Researcher: The target is a DUF5133 domain-containing protein from Streptomyces, possibly just one domain of it, and the binder is a nanobody.

Target sequence: MLLPDRNTVERLLRHYRTQEQSVLDGPCDLSVRRRFEDTAYTLCVLMGVRSTAEALVAAERYVATRASL

Starting nanobody: QVQLVESGGGSVQAGGSLRLSCAASGYTSGIIIFGWFRQAPGKEREGVAALLPRFGIPYYADSVKGRFTVSLDNAKNTVYLQMNSLKPEDTALYYCAAIVRDYRNLDPGDRNEYWGQGTQVTVSA

Structure prediction before any mutation:
């Protein structure tokens, strides 16, 4: 699978965090929850892992490593 | 369930342009990654360009950035690869690929990958 550059992964993480906050801030409709789930699934596929928790760790490390270079 | 058909391959001189198309049929609303891979003789298949349809975000291999553009026509369920400033090293069999999510199966480790048959691109010096 082609791995996106740092900027792409950062944008996906930003989408995830914004969507997560919307879900945590109160009741949300099904479409908002589906977008959140789609973002999480996309991160899992791109990072080559099976869980959202693993995907977030991998994505954050990827973004941080490229920033230090 | 999803079928991918590539077209647009051919032969051009170095510096030339080609536009590849990949039409998806069957159930296409679950496509989460839609993109292009290539394989040159004697080499491993490599990613070229992909698009995240849900987000409208394209991304590229370093070797093609600035020369290739991936885009999507949602109405036709077709992804395109515009290839400009072609080089002999771009010669390869180009494959369309899609990762499809089945919303009834939410396990990220259980994904459906679909591949086209490939279209040949040959760039002469």
């Amino acid at each position: 699978m082609l791995l996106p550059d740092r900027n792409t992964v950062e944008r996906l993480l930003r989408h995830y965090r914004t969507q997560e906050q919307s879900v945590l801030d109160g009741p949300c409709d099904l479409s908002v929850r589906r977008r959140f789930e789609d973002t999480a699934y996309t991160l899992c596929v791109l990072m080559g892992v099976r869980s959202t928790a693993e995907a977030l760790v991998a994505a954050e490390r990827y973004v941080a490593t490229r920033a230090s270079l | 369930q999803v079928q991918l058909v590539e077209s647009g391959g051919g032969s051009v001189q170095a510096g030339g342009s080609l536009r590849l198309s990949c039409a998806a049929s069957g159930y296409t609303s679950g496509i989460i990654i839609f993109g292009w891979f290539r394989q040159a003789p004697g080499k491993e298949r490599e990613g070229v360009a992909a698009l995240l349809p849900r987000f409208g975000i394209p991304y590229y291999a370093d070797s093609v950035k600035g020369r290739f553009t991936v885009s999507l026509d949602n109405a036709k369920n077709t992804v395109y690869l515009q290839m400009n400033s072609l080089k002999p090293e771009d010669t390869a069999l180009y494959y369309c690929a899609a990762i499809v999510r089945d919303y009834r199966n939410l396990d990220p480790g259980d994904r459906n990958e679909y591949w086209g048959q490939g279209t040949q691109v040959t760039v002469s010096a």

Where is the site?

Modeller: It spans the target's N-terminal loop, M1 to D5, and a helical surface where L12, Y41 and L46 lie alongside acidic E37 and D38. Numbering runs sequentially along each chain, without an antibody scheme. All structures and binding effects here are computed, and none has been checked by experiment.

Researcher: Call the best design so far the parent. What does R54Q+D102Q do, in CDR2 and CDR3?

Modeller: Predicted binding is stronger, and this mutant becomes the parent. Position 54 trades a salt bridge with target D38 for a hydrogen bond and packing, while 102 has no stable contact either way. Binder R104 gains a salt bridge to target E37. Neither replacement can be credited alone.

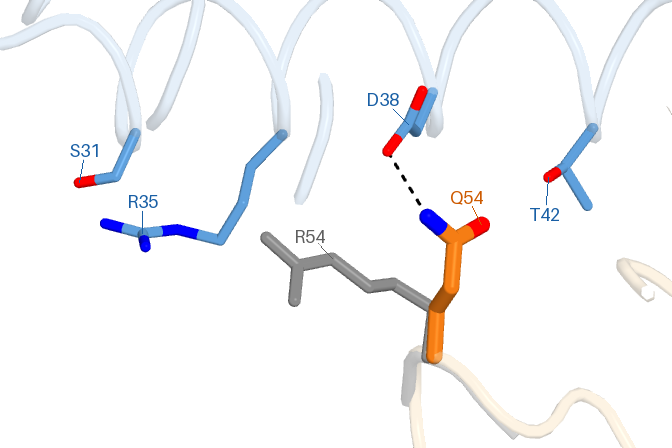
R54Q, with the old side chain gray, the new one orange, and target S31, R35, D38 and T42 blue. Here and below, any dashes link polar atoms that lie close in one sampled model; the text counts only contacts that most of the models share.

Researcher: What about R104Y in CDR3?

Modeller: It is disfavored by the calculation. Arginine forms salt bridges with target E37 and D38 and hydrogen-bonds to the backbone of R34, whereas tyrosine holds no lasting contact. Pairing with the acidic patch probably outweighs any repulsion from target R34.

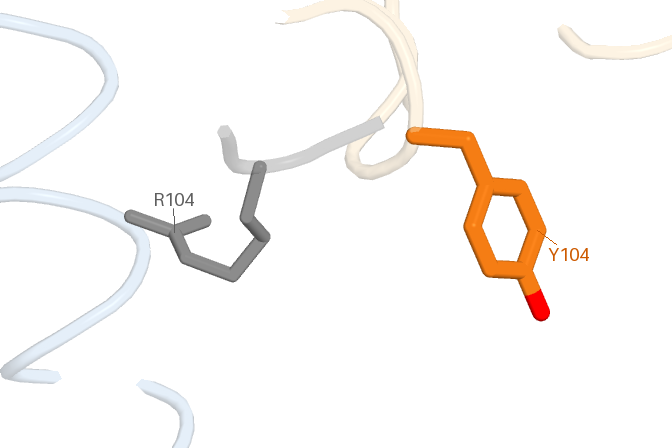
R104Y, with the old binder laid onto the new pose and no target residue near enough to draw.

Researcher: And A50P+G109A, in CDR2 and CDR3?

Modeller: The pair comes out behind in the prediction. Proline packs against target L2, which alanine only grazes, and position 109 still just brushes target R50. Binder F55 and R104 lose packing with target T42 and R34, respectively. Both replacements restrict the backbone, which might unsettle the loops.

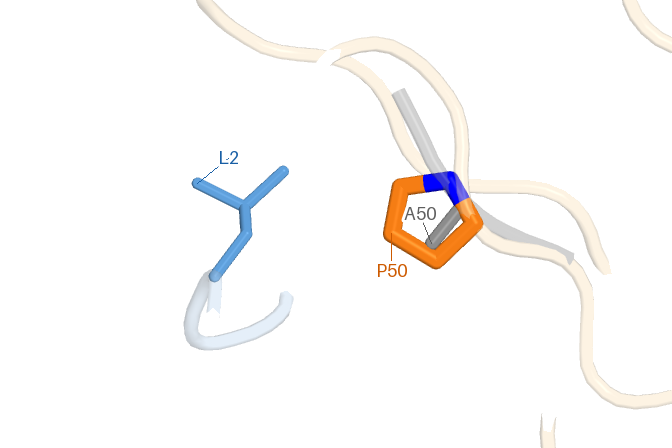
A50P beside target L2.

Researcher: How does V100P fare in CDR3?

Modeller: It is predicted to be neutral, so the parent stays. Valine has no stable target contact, and proline only skims target Y41. Small changes elsewhere may cancel: binder I33 gains packing with target V45, while binder Q54 loses its hydrogen bond.

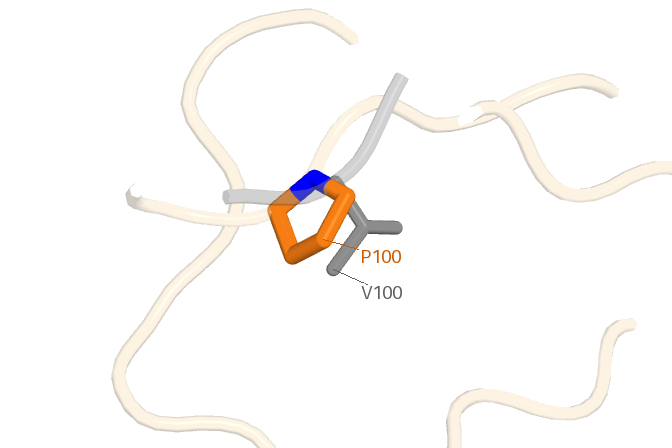
V100P, with no target residue close enough to show.

Researcher: What happens with A50I in CDR2?

Modeller: Predicted binding is essentially unchanged, and alanine is kept. The larger side chain turns a glancing contact with target L2 into real packing. Since proline also adds that contact, extra packing here seems to offer little.

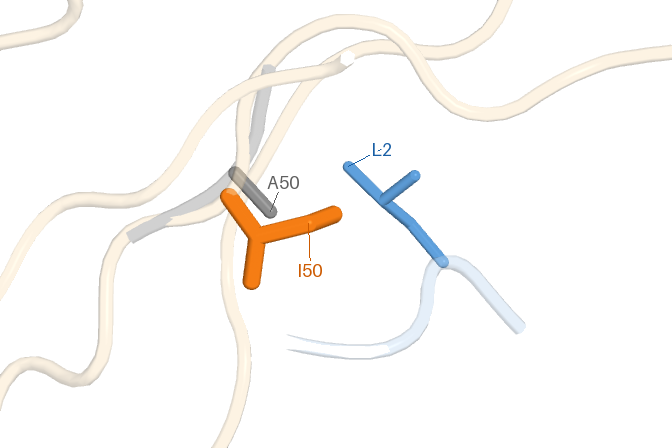
A50I next to target L2.

Researcher: What about I57E+R104Y, in CDR2 and CDR3?

Modeller: This mutant is expected to reduce affinity sharply. Binder I57 rests against target T8 and R11. Glutamate gives up T8 but adds a salt bridge to R11 and a hydrogen bond to target H15. Position 104 again loses its contacts, and binder Y59 loses its hydrogen bond to the target's L2 backbone. The drop exceeds that of R104Y alone, suggesting that glutamate adds a cost despite its new polar partners.

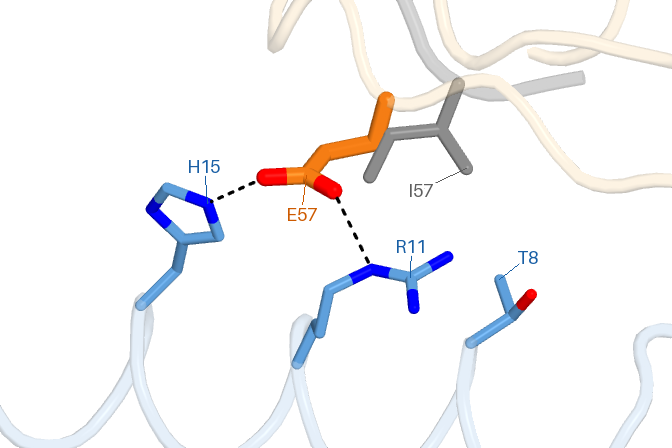
I57E among target T8, R11 and H15.

Researcher: And Y59I in CDR2?

Modeller: Predicted binding is weaker. Tyrosine lies along target L2, L3 and P4 and hydrogen-bonds to the L2 backbone. Isoleucine reaches target T8 but loses L3 and, lacking a hydroxyl, that bond. Binder I33 and F37 also leave target M1, so the hold on the N-terminus appears to loosen.

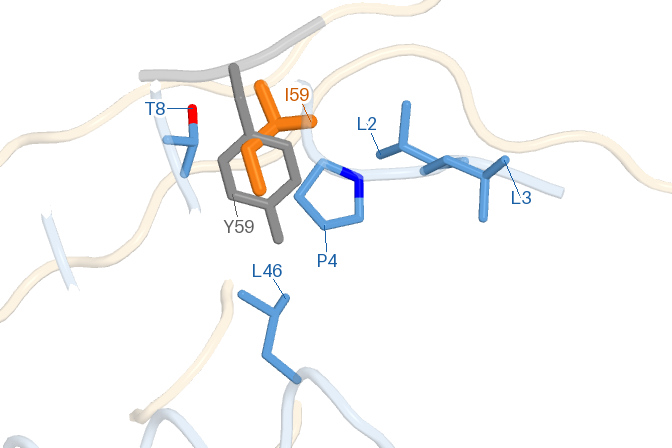
Y59I with target L2, L3, P4, T8 and L46.

Researcher: What does F55S+P108Y do, in CDR2 and CDR3?

Modeller: It is predicted to be strongly deleterious. In the parent, F55 covers target L12, H15, T39 and T42, while P108 sits against target Y41, C44 and R50. The mutant cannot be placed reliably, so its contacts are unknown. Removing a ring at 55, adding bulk at 108, or both could be responsible.

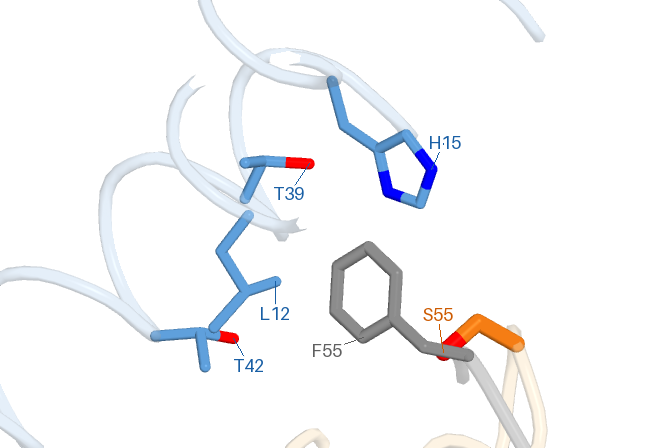
F55S with target L12, H15, T39 and T42.

Researcher: How about Q54N+R104G, in the same two loops?

Modeller: The calculation disfavors it. Asparagine, one methylene shorter than glutamine, hardly reaches target D38, and glycine loses the arginine's contacts with target R34, E37 and D38. Both plausibly weaken the hold on this charged patch, though their shares cannot be separated.

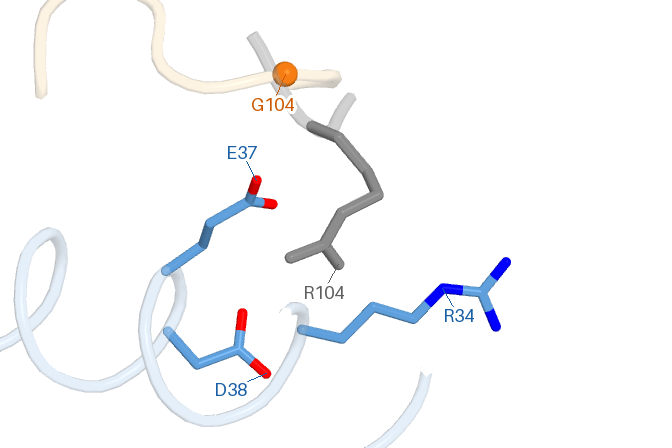
R104G near target R34, E37 and D38.

Researcher: And Q54N+Q102D, which restores the starting residue at 102?

Modeller: That comes out behind in the prediction. Position 54 again loses its hydrogen bond and packing with target D38, and 102 still has no steady partner. Binder Y103 gains a hydrogen bond to target D38, apparently too little to compensate.

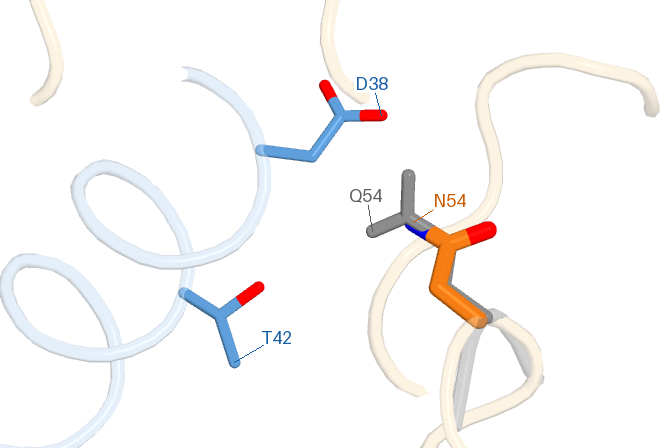
Q54N beside target D38 and T42.

Researcher: What about F55Y+P108W?

Modeller: The combination is expected to reduce affinity. Tyrosine keeps packing with target L12 and H15, but exchanges packing with T39 and T42 for a hydrogen bond to T39. Tryptophan meets the same target residues as proline. Binder Q54 loses its hold on target D38, perhaps because the larger side chains shift the fit.

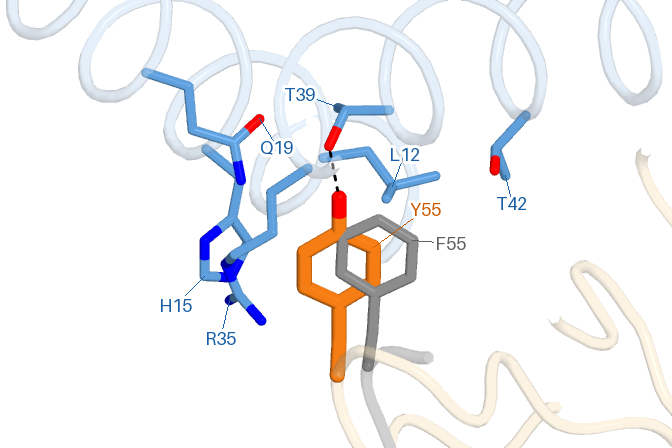
F55Y with target L12, H15, Q19, R35, T39 and T42.

Researcher: How does L106M fare in CDR3?

Modeller: It comes out level in the prediction and is not carried forward. Leucine only brushes target Y41, whereas methionine makes a backbone hydrogen bond with it. That added bond brings no evident benefit.

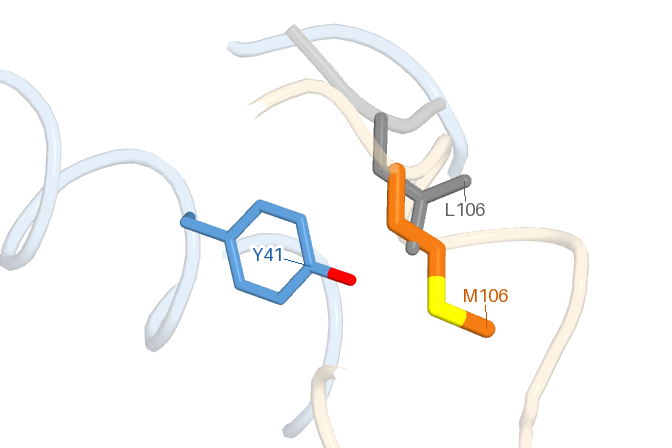
L106M next to target Y41.

Researcher: And P108I, further along that loop?

Modeller: Predicted binding is weaker. Proline nestles against target Y41, C44 and R50, but isoleucine keeps no stable contact, and binder I32 and I33 also lose some packing. Hydrophobicity alone seems insufficient, and proline's compact ring may shape the loop to fit.

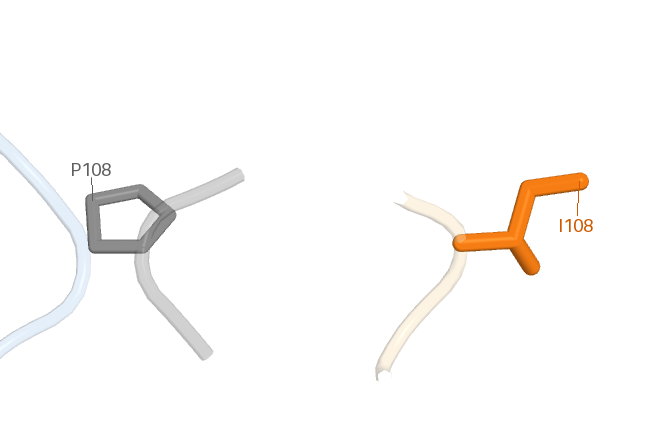
P108I, with the old binder overlaid on the new pose and no target residue within drawing range.

Researcher: What does L52I do in CDR2?

Modeller: It is favored by the calculation and becomes the parent. Isoleucine keeps leucine's packing with target L12 and T42 but drops L46. Nearby, binder Q54 moves its hydrogen bond from target D38 to T39. Branching closer to the backbone may reseat the loop, although the contacts do not clearly explain the gain.

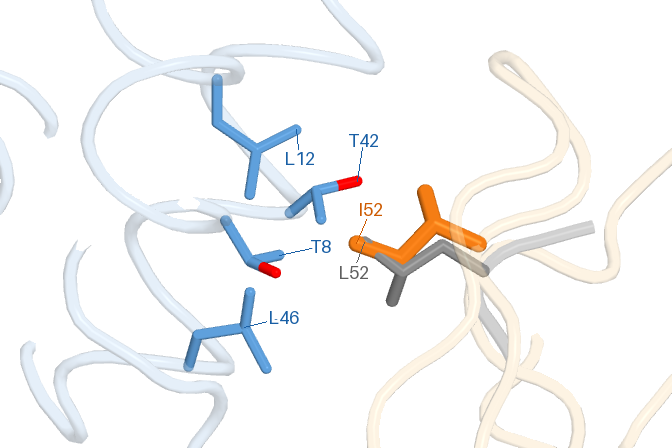
L52I among target T8, L12, T42 and L46.

Researcher: What about Q54N alone, on this parent?

Modeller: It falls far behind in the prediction. Glutamine now lies against target R35 and hydrogen-bonds to its backbone and to T39. Asparagine loses all of this and merely grazes target D38. The amide group is the same, so reach is the likely difference.

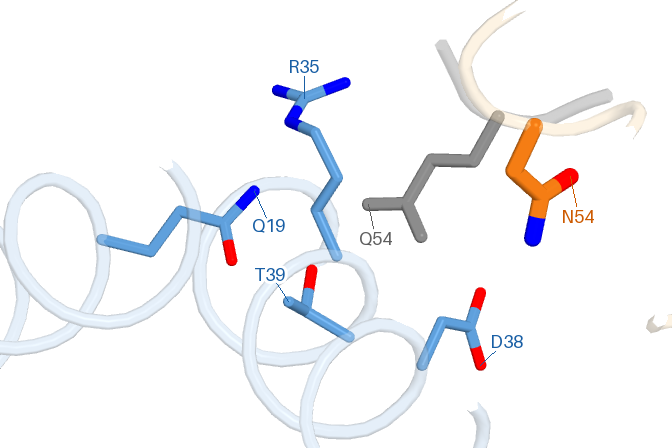
Q54N with target Q19, R35, D38 and T39.

Researcher: And Q54K?

Modeller: Predicted binding is much weaker. Lysine forms a salt bridge with target D38, as the starting arginine does, but forfeits the hydrogen bonds to R35 and T39. Binder I52 also loses packing with target L12. Length and a complementary charge apparently cannot substitute for a well-placed amide.

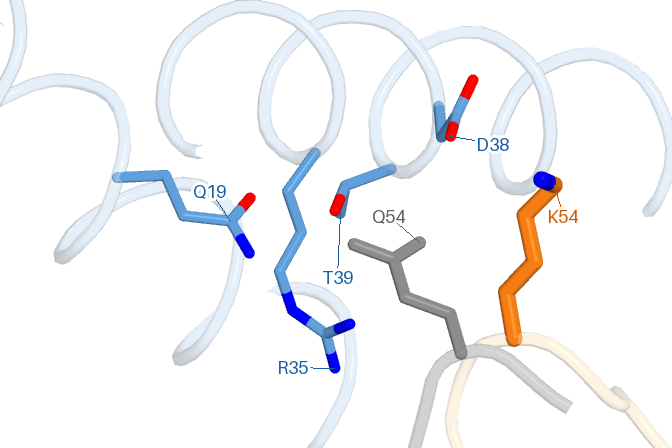
Q54K with target Q19, R35, D38 and T39.

Researcher: What happens with Y27L in CDR1?

Modeller: The replacement is predicted to be neutral, and tyrosine stays. Neither side chain engages the target steadily. Elsewhere, binder R101 gains a salt bridge to target E37 while binder Y59 and R104 lose hydrogen bonds to the target backbone, changes that may offset each other.

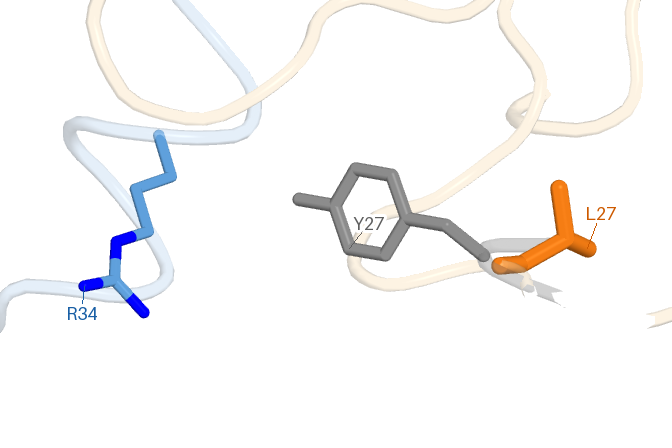
Y27L shown with target R34.

Researcher: How about F55Y by itself?

Modeller: It is predicted to be deleterious. The ring still meets target L12 and H15, and hydrogen bonds to target Q19 and T39 take the place of packing against T39. Those bonds may not repay the cost of taking the hydroxyl out of water.

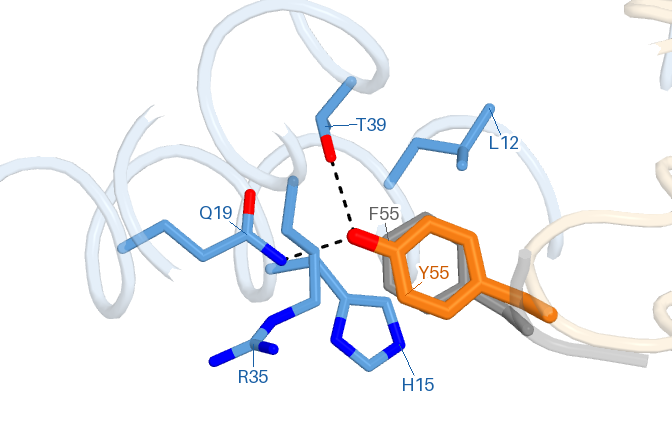
F55Y among target L12, H15, Q19, R35 and T39.

Researcher: Which design is best overall?

Modeller: The one carrying L52I+R54Q+D102Q. Its predicted binding is much stronger than the starting nanobody's, and its interface is modelled with confidence.

Final sequence: QVQLVESGGGSVQAGGSLRLSCAASGYTSGIIIFGWFRQAPGKEREGVAALIPQFGIPYYADSVKGRFTVSLDNAKNTVYLQMNSLKPEDTALYYCAAIVRQYRNLDPGDRNEYWGQGTQVTVSA

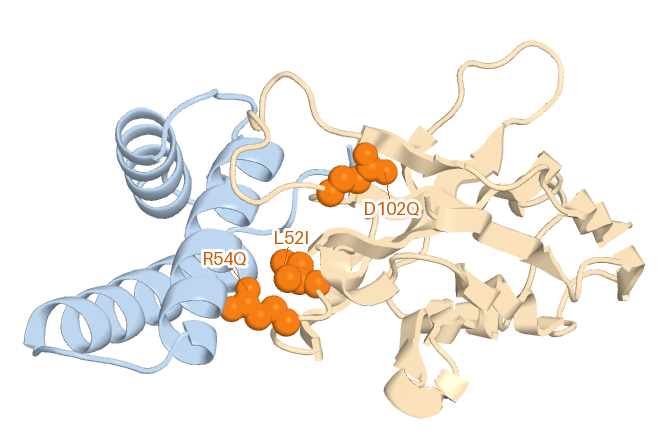
The final complex, with the target pale blue, the binder pale orange, and the L52I, R54Q and D102Q side chains as orange spheres.

Researcher: What does this target want from a binder?

Modeller: The predictions favor a largely hydrophobic CDR2: isoleucine at 52 and phenylalanine at 55 around target L12, probably isoleucine at 57, and tyrosine at 59 to pack along the target's N-terminus and bond to its backbone. At 54 they favor glutamine, a neutral amide long enough to reach target R35 and T39.

In CDR3, they favor arginine at 104 facing target E37 and D38, and proline at 108 against target Y41 and C44. Binder I32, I33, F37 and I99 add nonpolar packing, and binder K65, R101, D107 and D110 add salt bridges, though no mutant tests these. Positions 27, 50, 100 and 106 each tolerate a replacement without predicted gain.

The calculations argue against shortening or charging 54, adding a hydroxyl at 55, putting isoleucine at 59 or 108, and removing the charge at 104. A new hydrogen bond or salt bridge often brings no predicted benefit when it displaces contacts that already fit.